# A minibinder on the loops of a zinc-ribbon protein

The surface our binder covered was a patch of loops and neighboring strands on a zinc-ribbon domain protein from an unclassified Caudoviricetes virus. The binder had 65 residues in three helices. Nothing was tested at the bench: all structures and binding effects were computed.

The target: MAEYIKRDAIKARLEDLVDWCQDLRKPGLEQALAMLNEEPVADVATVVHGVWVCVNKIDPISGYRCSKCRRRVGFDLTPYCPNCGAKMDGGDSDATD

The starting binder: SSYSKKDRKMLRIYEREARQAIKRKQPDTFILAADKMVKILKKMNPADAKIILKNFEEAEKRLKQ

Modelled complex:
């Protein structure tokens, strides 16, 4: 079934990412933070899983992108995608979620 | 966690150095910058860092050819 995410941990990470983001992704991060603060007790969030994918296999410095939202991150391979929030645990989506 | 704002800034600097070394066909310079990148990546994402290191070592070999 759905995995529960500790709200305070996600909020802290989103606030940190908003501080670093100065492009088109920032409004989406701010919206995600606002939704967390407004969510009263629905209290179940499904974790989306993804992987960091090499942008160009023949270019060793091409960097990586999220498998879910395709946003490029260079080599900033965070545990959660800063654009869509997917958990970057190196595996395919778990069908038993 | 151990991945800091300073680490992120340094990672971008080393990435730029590695990219320049590839453009100039300087394999020794490339692998030095790449090793610094991998040390930072191990703090953030050790599994991916391991794979990336192997890719960088293969790239160094190709630059020496």
């Amino acid at each position: 079934m759905a995995e529960y995410i500790k709200r305070d941990a996600i909020k802290a990470r989103l606030e940190d990412l908003v501080d670093w983001c100065q492009d088109l992704r920032k409004p989406g991060l701010e919206q995600a933070l606002a939704m967390l603060n407004e969510e009263p007790v629905a209290d179940v969030a499904t974790v989306v899983h993804g992987v960091w994918v090499c942008v160009n296999k023949i270019d060793p410095i091409s960097g990586y992108r999220c498998s879910k939202c395709r946003r490029r991150v260079g080599f900033d391979l965070t545990p959660y995608c800063p654009n869509c929030g997917a958990k970057m645990d190196g595996g395919d989506s778990d069908a038993t979620d | 966690s151990s991945y800091s704002k300073k680490d992120r800034k340094m990672l971008r600097i080393y990435e730029r150095e590695a990219r320049q070394a590839i453009k100039r066909k300087q394999p020794d310079t490339f692998i030095l910058a790449a090793d610094k990148m991998v040390k930072i990546l191990k703090k953030m994402n050790p599994a991916d860092a391991k794979i990336i290191l192997k890719n960088f070592e293969e790239a160094e070999k190709r630059l020496k050819q």

One target loop offered D59, P60, I61 and S62, another offered F75, D76, L77 and T78, and a strand contributed Y64. Every change was made to the binder, always on the best design so far.

## Along both target loops

The first round combined I22L and N55R. In helix 1, I22 had rested on target I61; in helix 3, N55 had grazed target Y64. Swapping in the pair gave a far stronger predicted binder, and we kept both. L22 reached target P60 as well as I61, while R55 hydrogen-bonded to target Y64 and the D59 backbone. Arginine's reach plausibly helped, though the changes came together.

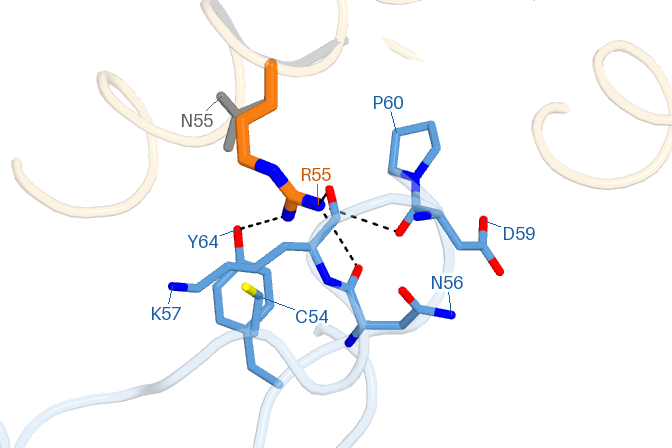
N55R near target D59, P60 and Y64, with the old side chain gray, the new one orange and target residues blue. Only one of the repeated predictions is pictured each time, with dashes for its possible hydrogen bonds; the text counts only contacts that most of the models share.

Next came N45Y, replacing a loop asparagine that hydrogen-bonded to the backbone of target L77. The modelled hold was looser. Tyrosine bonded to target D76 and lay against D76, L77 and T78, but binder Y3 lost its bond to D76 and M44 lost some packing. The ring apparently displaced useful neighbors.

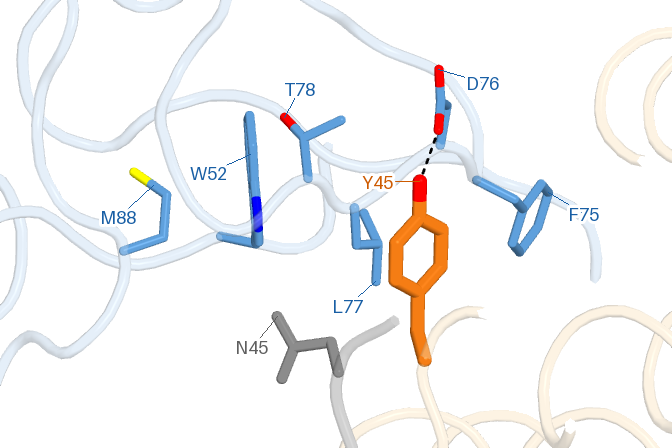
N45Y beside target D76, L77 and T78.

M44, in helix 2, lay against target D76, L77 and T78. For M44L, predicted binding was higher, and leucine stayed. It touched the same residues, while binder N45 gained packing on target L77 and R19 a salt bridge to target D59. Perhaps the shorter, branched chain seated better.

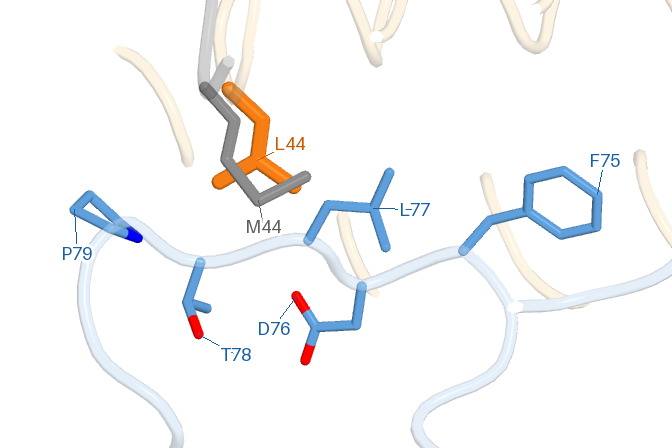
M44L against target D76, L77 and T78.

R8Q and L44K then replaced both that leucine and a helix 1 arginine salt-bridged to target D76. Computed recognition was far poorer. Neither newcomer kept a steady contact, and the binder shifted. Removing a charge pair or putting charge at a packing site could each have hurt.

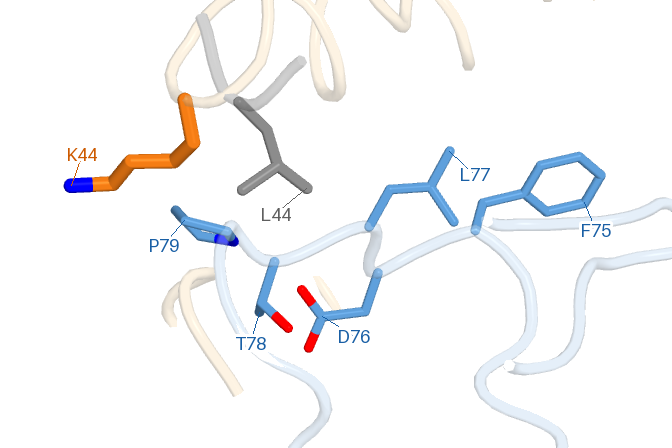
L44K near target D76, L77 and T78.

## Around target F75 and Y64

E15V and R55W came next. E15 had leaned on target F75, and R55 had bonded to target Y64 and the D59 and P60 backbone. Once both were made, the predicted grip was far looser. No reliable bound arrangement emerged. Tryptophan probably could not reproduce arginine's bonds, although valine may have contributed.

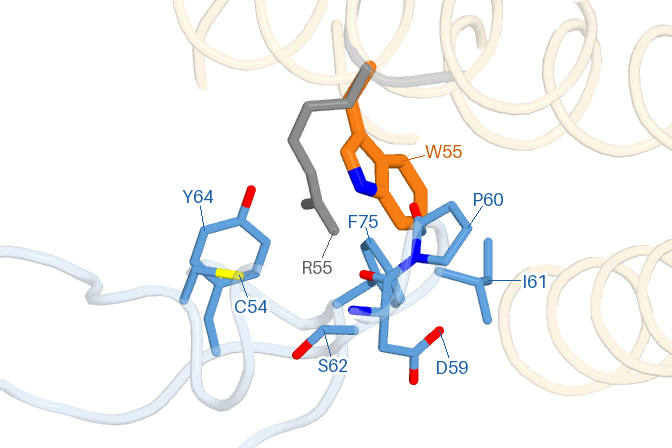
R55W overlaid on the earlier design's pose, near target D59, P60 and Y64.

Binder Y3 hydrogen-bonded to target D76, and F56, in helix 3, sat against target I61 and F75. Swapping in Y3N and F56M left a far weaker predicted binder. Its placement was uncertain, so the contacts offered no explanation.

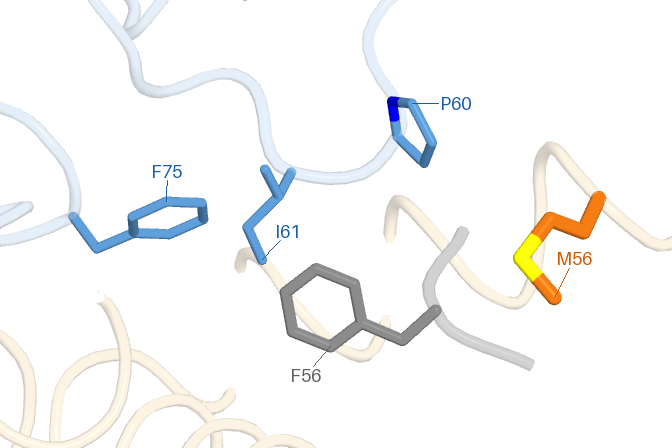
F56M overlaid on the earlier design's pose, beside target P60, I61 and F75.

Y3K and F56L altered the same contacts. The modelled hold was far looser, again without a trustworthy pose. Both pairs removed two aromatic rings, so either ring, or both, might have mattered.

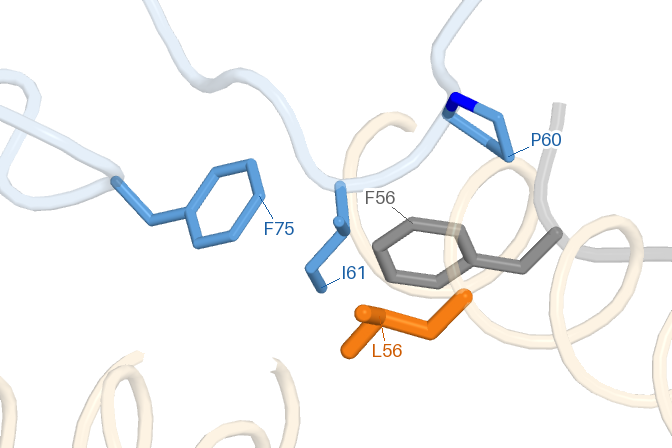
F56L beside target P60, I61 and F75.

L41, in helix 2, touched target F75. For L41I, predicted binding was steady, and we retained leucine. Isoleucine still met F75, though binder N45 lost its bond to the target backbone. A similarly sized hydrophobic chain seemed sufficient.

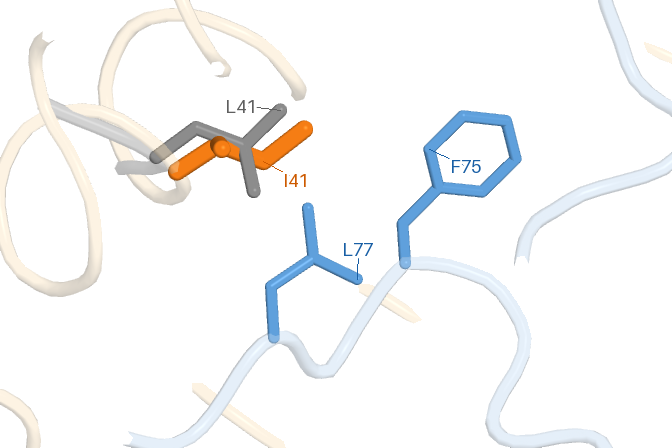
L41I near target F75 and L77.

L44F put a ring where leucine met target D76, L77 and T78. Computed recognition was far poorer, with no dependable pose. Since leucine and methionine had both fitted, the rigid ring was probably too bulky.

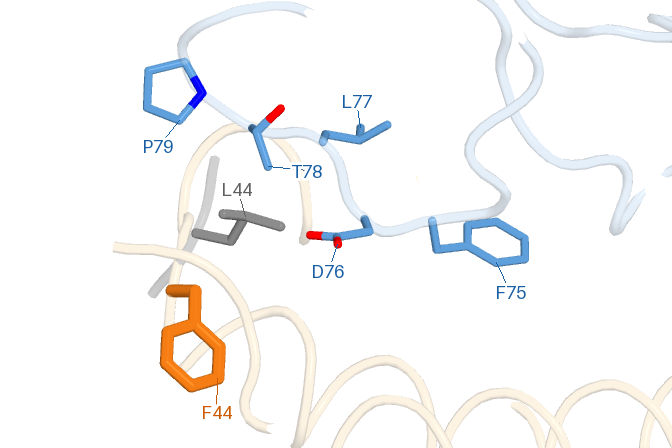
L44F near target D76, L77 and T78.

## The target loop from D59 to S62

R55Y replaced the arginine linking this loop's backbone to target Y64. Once it was made, the predicted grip was far looser, and the binder found no convincing position. This change stood alone, suggesting that an aromatic ring with a hydroxyl could not replace arginine's flexible reach and multiple hydrogen-bond donors.

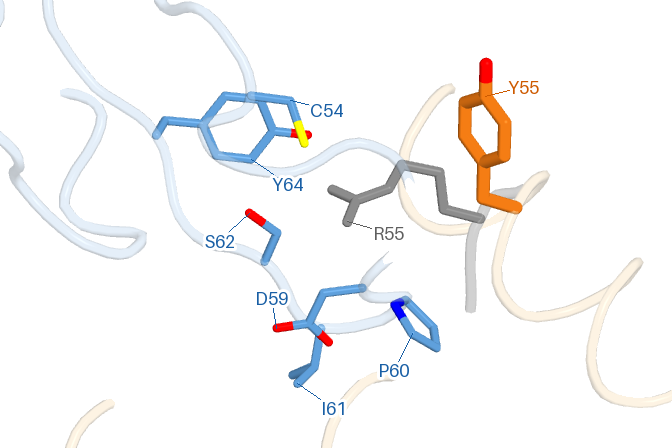
R55Y overlaid on the earlier design's pose, near target D59, P60 and Y64.

R19Y and R55T replaced that arginine and another in helix 1, which salt-bridged target D59 and both touched I61 and bonded to its backbone. The swap gave a far weaker predicted binder. No pose was credible, plausibly because both polar anchors to this loop were gone.

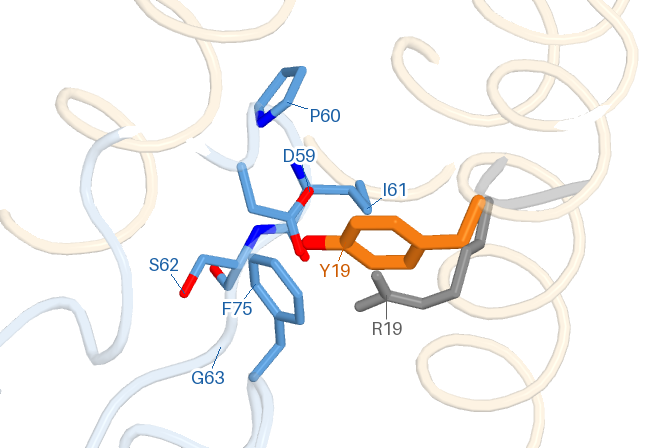
R19Y overlaid on the earlier design's pose, near target D59, I61 and S62.

E15K and R55M reversed the charge beside target F75 and replaced the arginine bonded to the loop backbone. The modelled hold was far looser, and the arrangement unresolved. Methionine's side chain donates no hydrogen bonds, a likely problem, but lysine's share remained unknown.

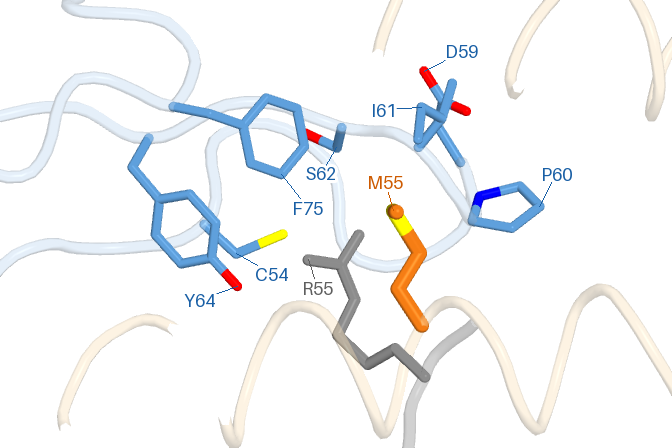
R55M overlaid on the earlier design's pose, near target D59, P60 and Y64.

L22I restored the original residue where leucine touched target P60 and I61. Predicted binding was about level, and leucine remained. Isoleucine touched only I61, binder F56 picked up target P60, and R19's salt bridge and R55's bond to P60 disappeared. This tolerance suggested that N55R had supplied most of the first round's gain.

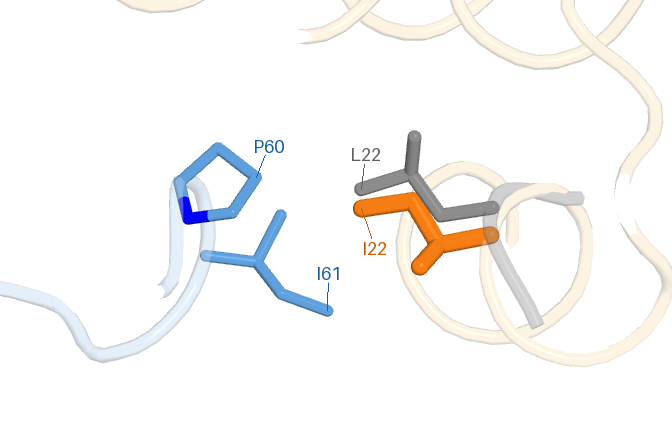
L22I beside target P60 and I61.

## Target L77 and its surroundings

L44Y and A59M enlarged the leucine against target D76, L77 and T78 and the helix 3 alanine against target P60. Computed recognition was far poorer. M59 still touched P60, but Y44 had no stable partner, and binder Y3 and R19 lost their links to the target's aspartates. That echoed L44F, though M59 was never tested alone.

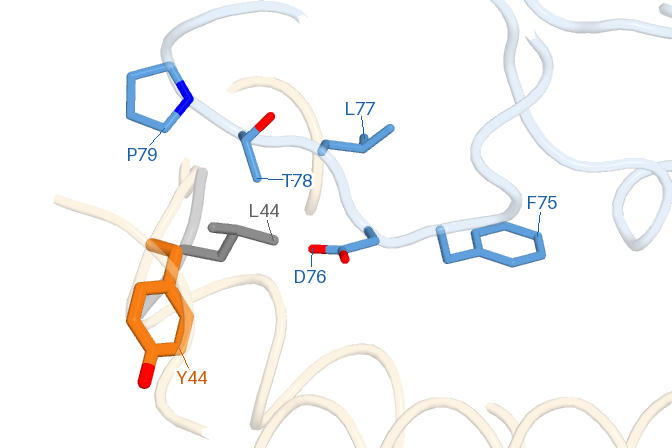
L44Y near target D76, L77 and T78.

D48M and I51K both lay in helix 3, where D48 touched target L77 and I51 had no lasting contact. Once they were made, the predicted grip was tighter, and both were carried forward. M48 packed against target Y64 and L77, while K51 only brushed target S93 and D94. Replacing a charge beside leucine with a nonpolar chain plausibly helped, as might lysine near an aspartate; neither was isolated.

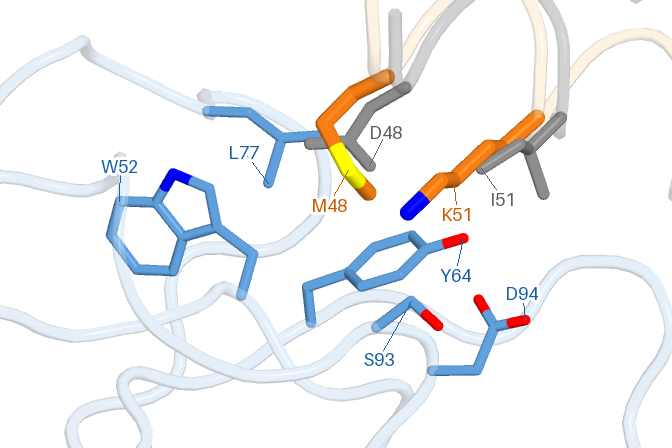
D48M and I51K near target Y64, L77, S93 and D94.

## Between target F75 and I61

L41F enlarged the leucine resting on target F75. The swap produced a far weaker predicted binder. The ring still met F75, and binder F30 reached target I61, but A18 and M37 lost I61 and R19 lost its backbone bond there. Extra bulk probably disturbed the surrounding fit.

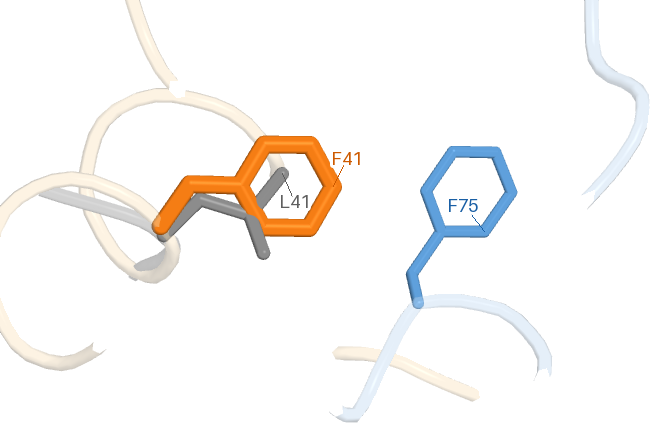
L41F against target F75.

L44M and F56H changed the leucine on target D76, L77 and T78 and the phenylalanine on target I61 and F75. The modelled hold was looser. M44 kept leucine's partners, but H56 merely skimmed P60 and I61, and both R19 and R55 lost a bond to the target backbone. Methionine had already trailed leucine, so histidine's polarity could not take all the blame.

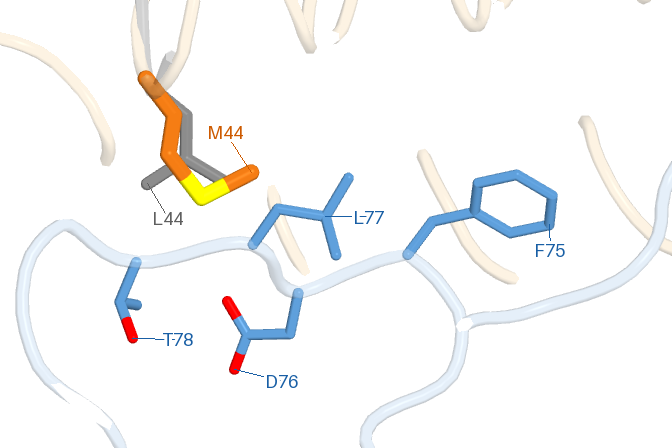
L44M beside target D76, L77 and T78.

A18, in helix 1, nestled against target I61. For A18K, predicted binding was far lower, and no pose could be trusted. A long, charged chain likely could not fit this close, nonpolar contact.

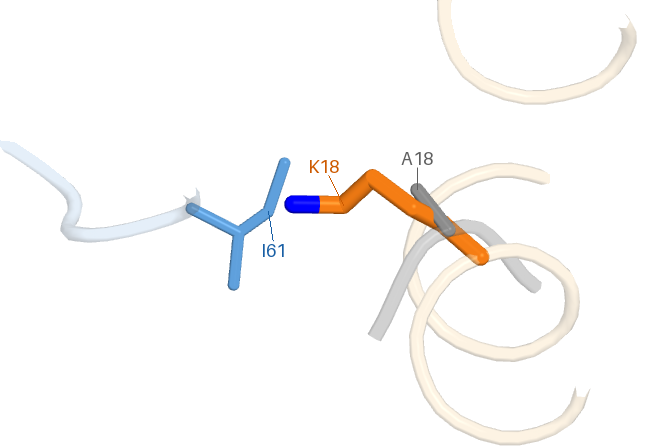
A18K overlaid on the earlier design's pose, beside target I61.

## What this target wants

The overall best design carried I22L, M44L, D48M, I51K and N55R. Its interface was modelled with confidence, and its predicted binding far exceeded the starting design's.

The final binder: SSYSKKDRKMLRIYEREARQALKRKQPDTFILAADKMVKILKKLNPAMAKKILKRFEEAEKRLKQ

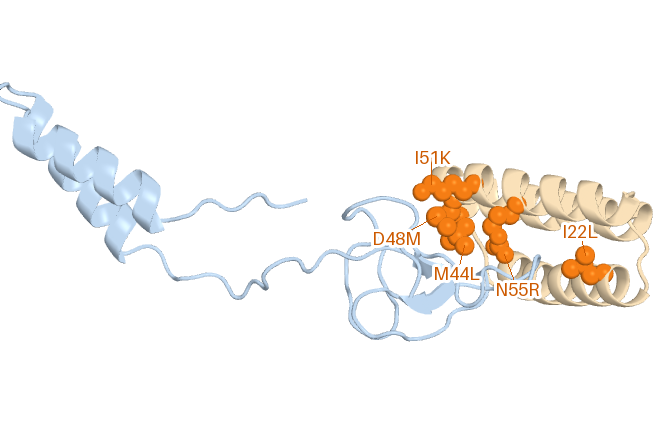
The whole final complex, with the target pale blue, the binder pale orange and side chains that differ from the start as orange spheres.

The predictions favored nonpolar packing around target P60, I61, F75 and L77, with side chains of the proper size. On the binder, that meant small alanine at 18, leucine or isoleucine at 22 and 41, and leucine at 44. Methionine at 48 was favored together with lysine at 51. L11, M37 and I52 also covered target F75 but were never varied.

Among polar contacts, the predictions most clearly favored arginine at binder position 55, bonding to target Y64 and the backbone of D59, P60 and S62. Asparagine at 45, meeting the target's L77 backbone, was preferred to tyrosine. Binder Y3 and R8 at target D76, R19 at target D59, and E15 and F56 at target F75 also looked worth keeping, though they were changed only in pairs.

The predictions argued against aromatic rings at binder positions 41, 44, 45 and 55, against lysine at 18, and against any new contact gained by displacing established ones.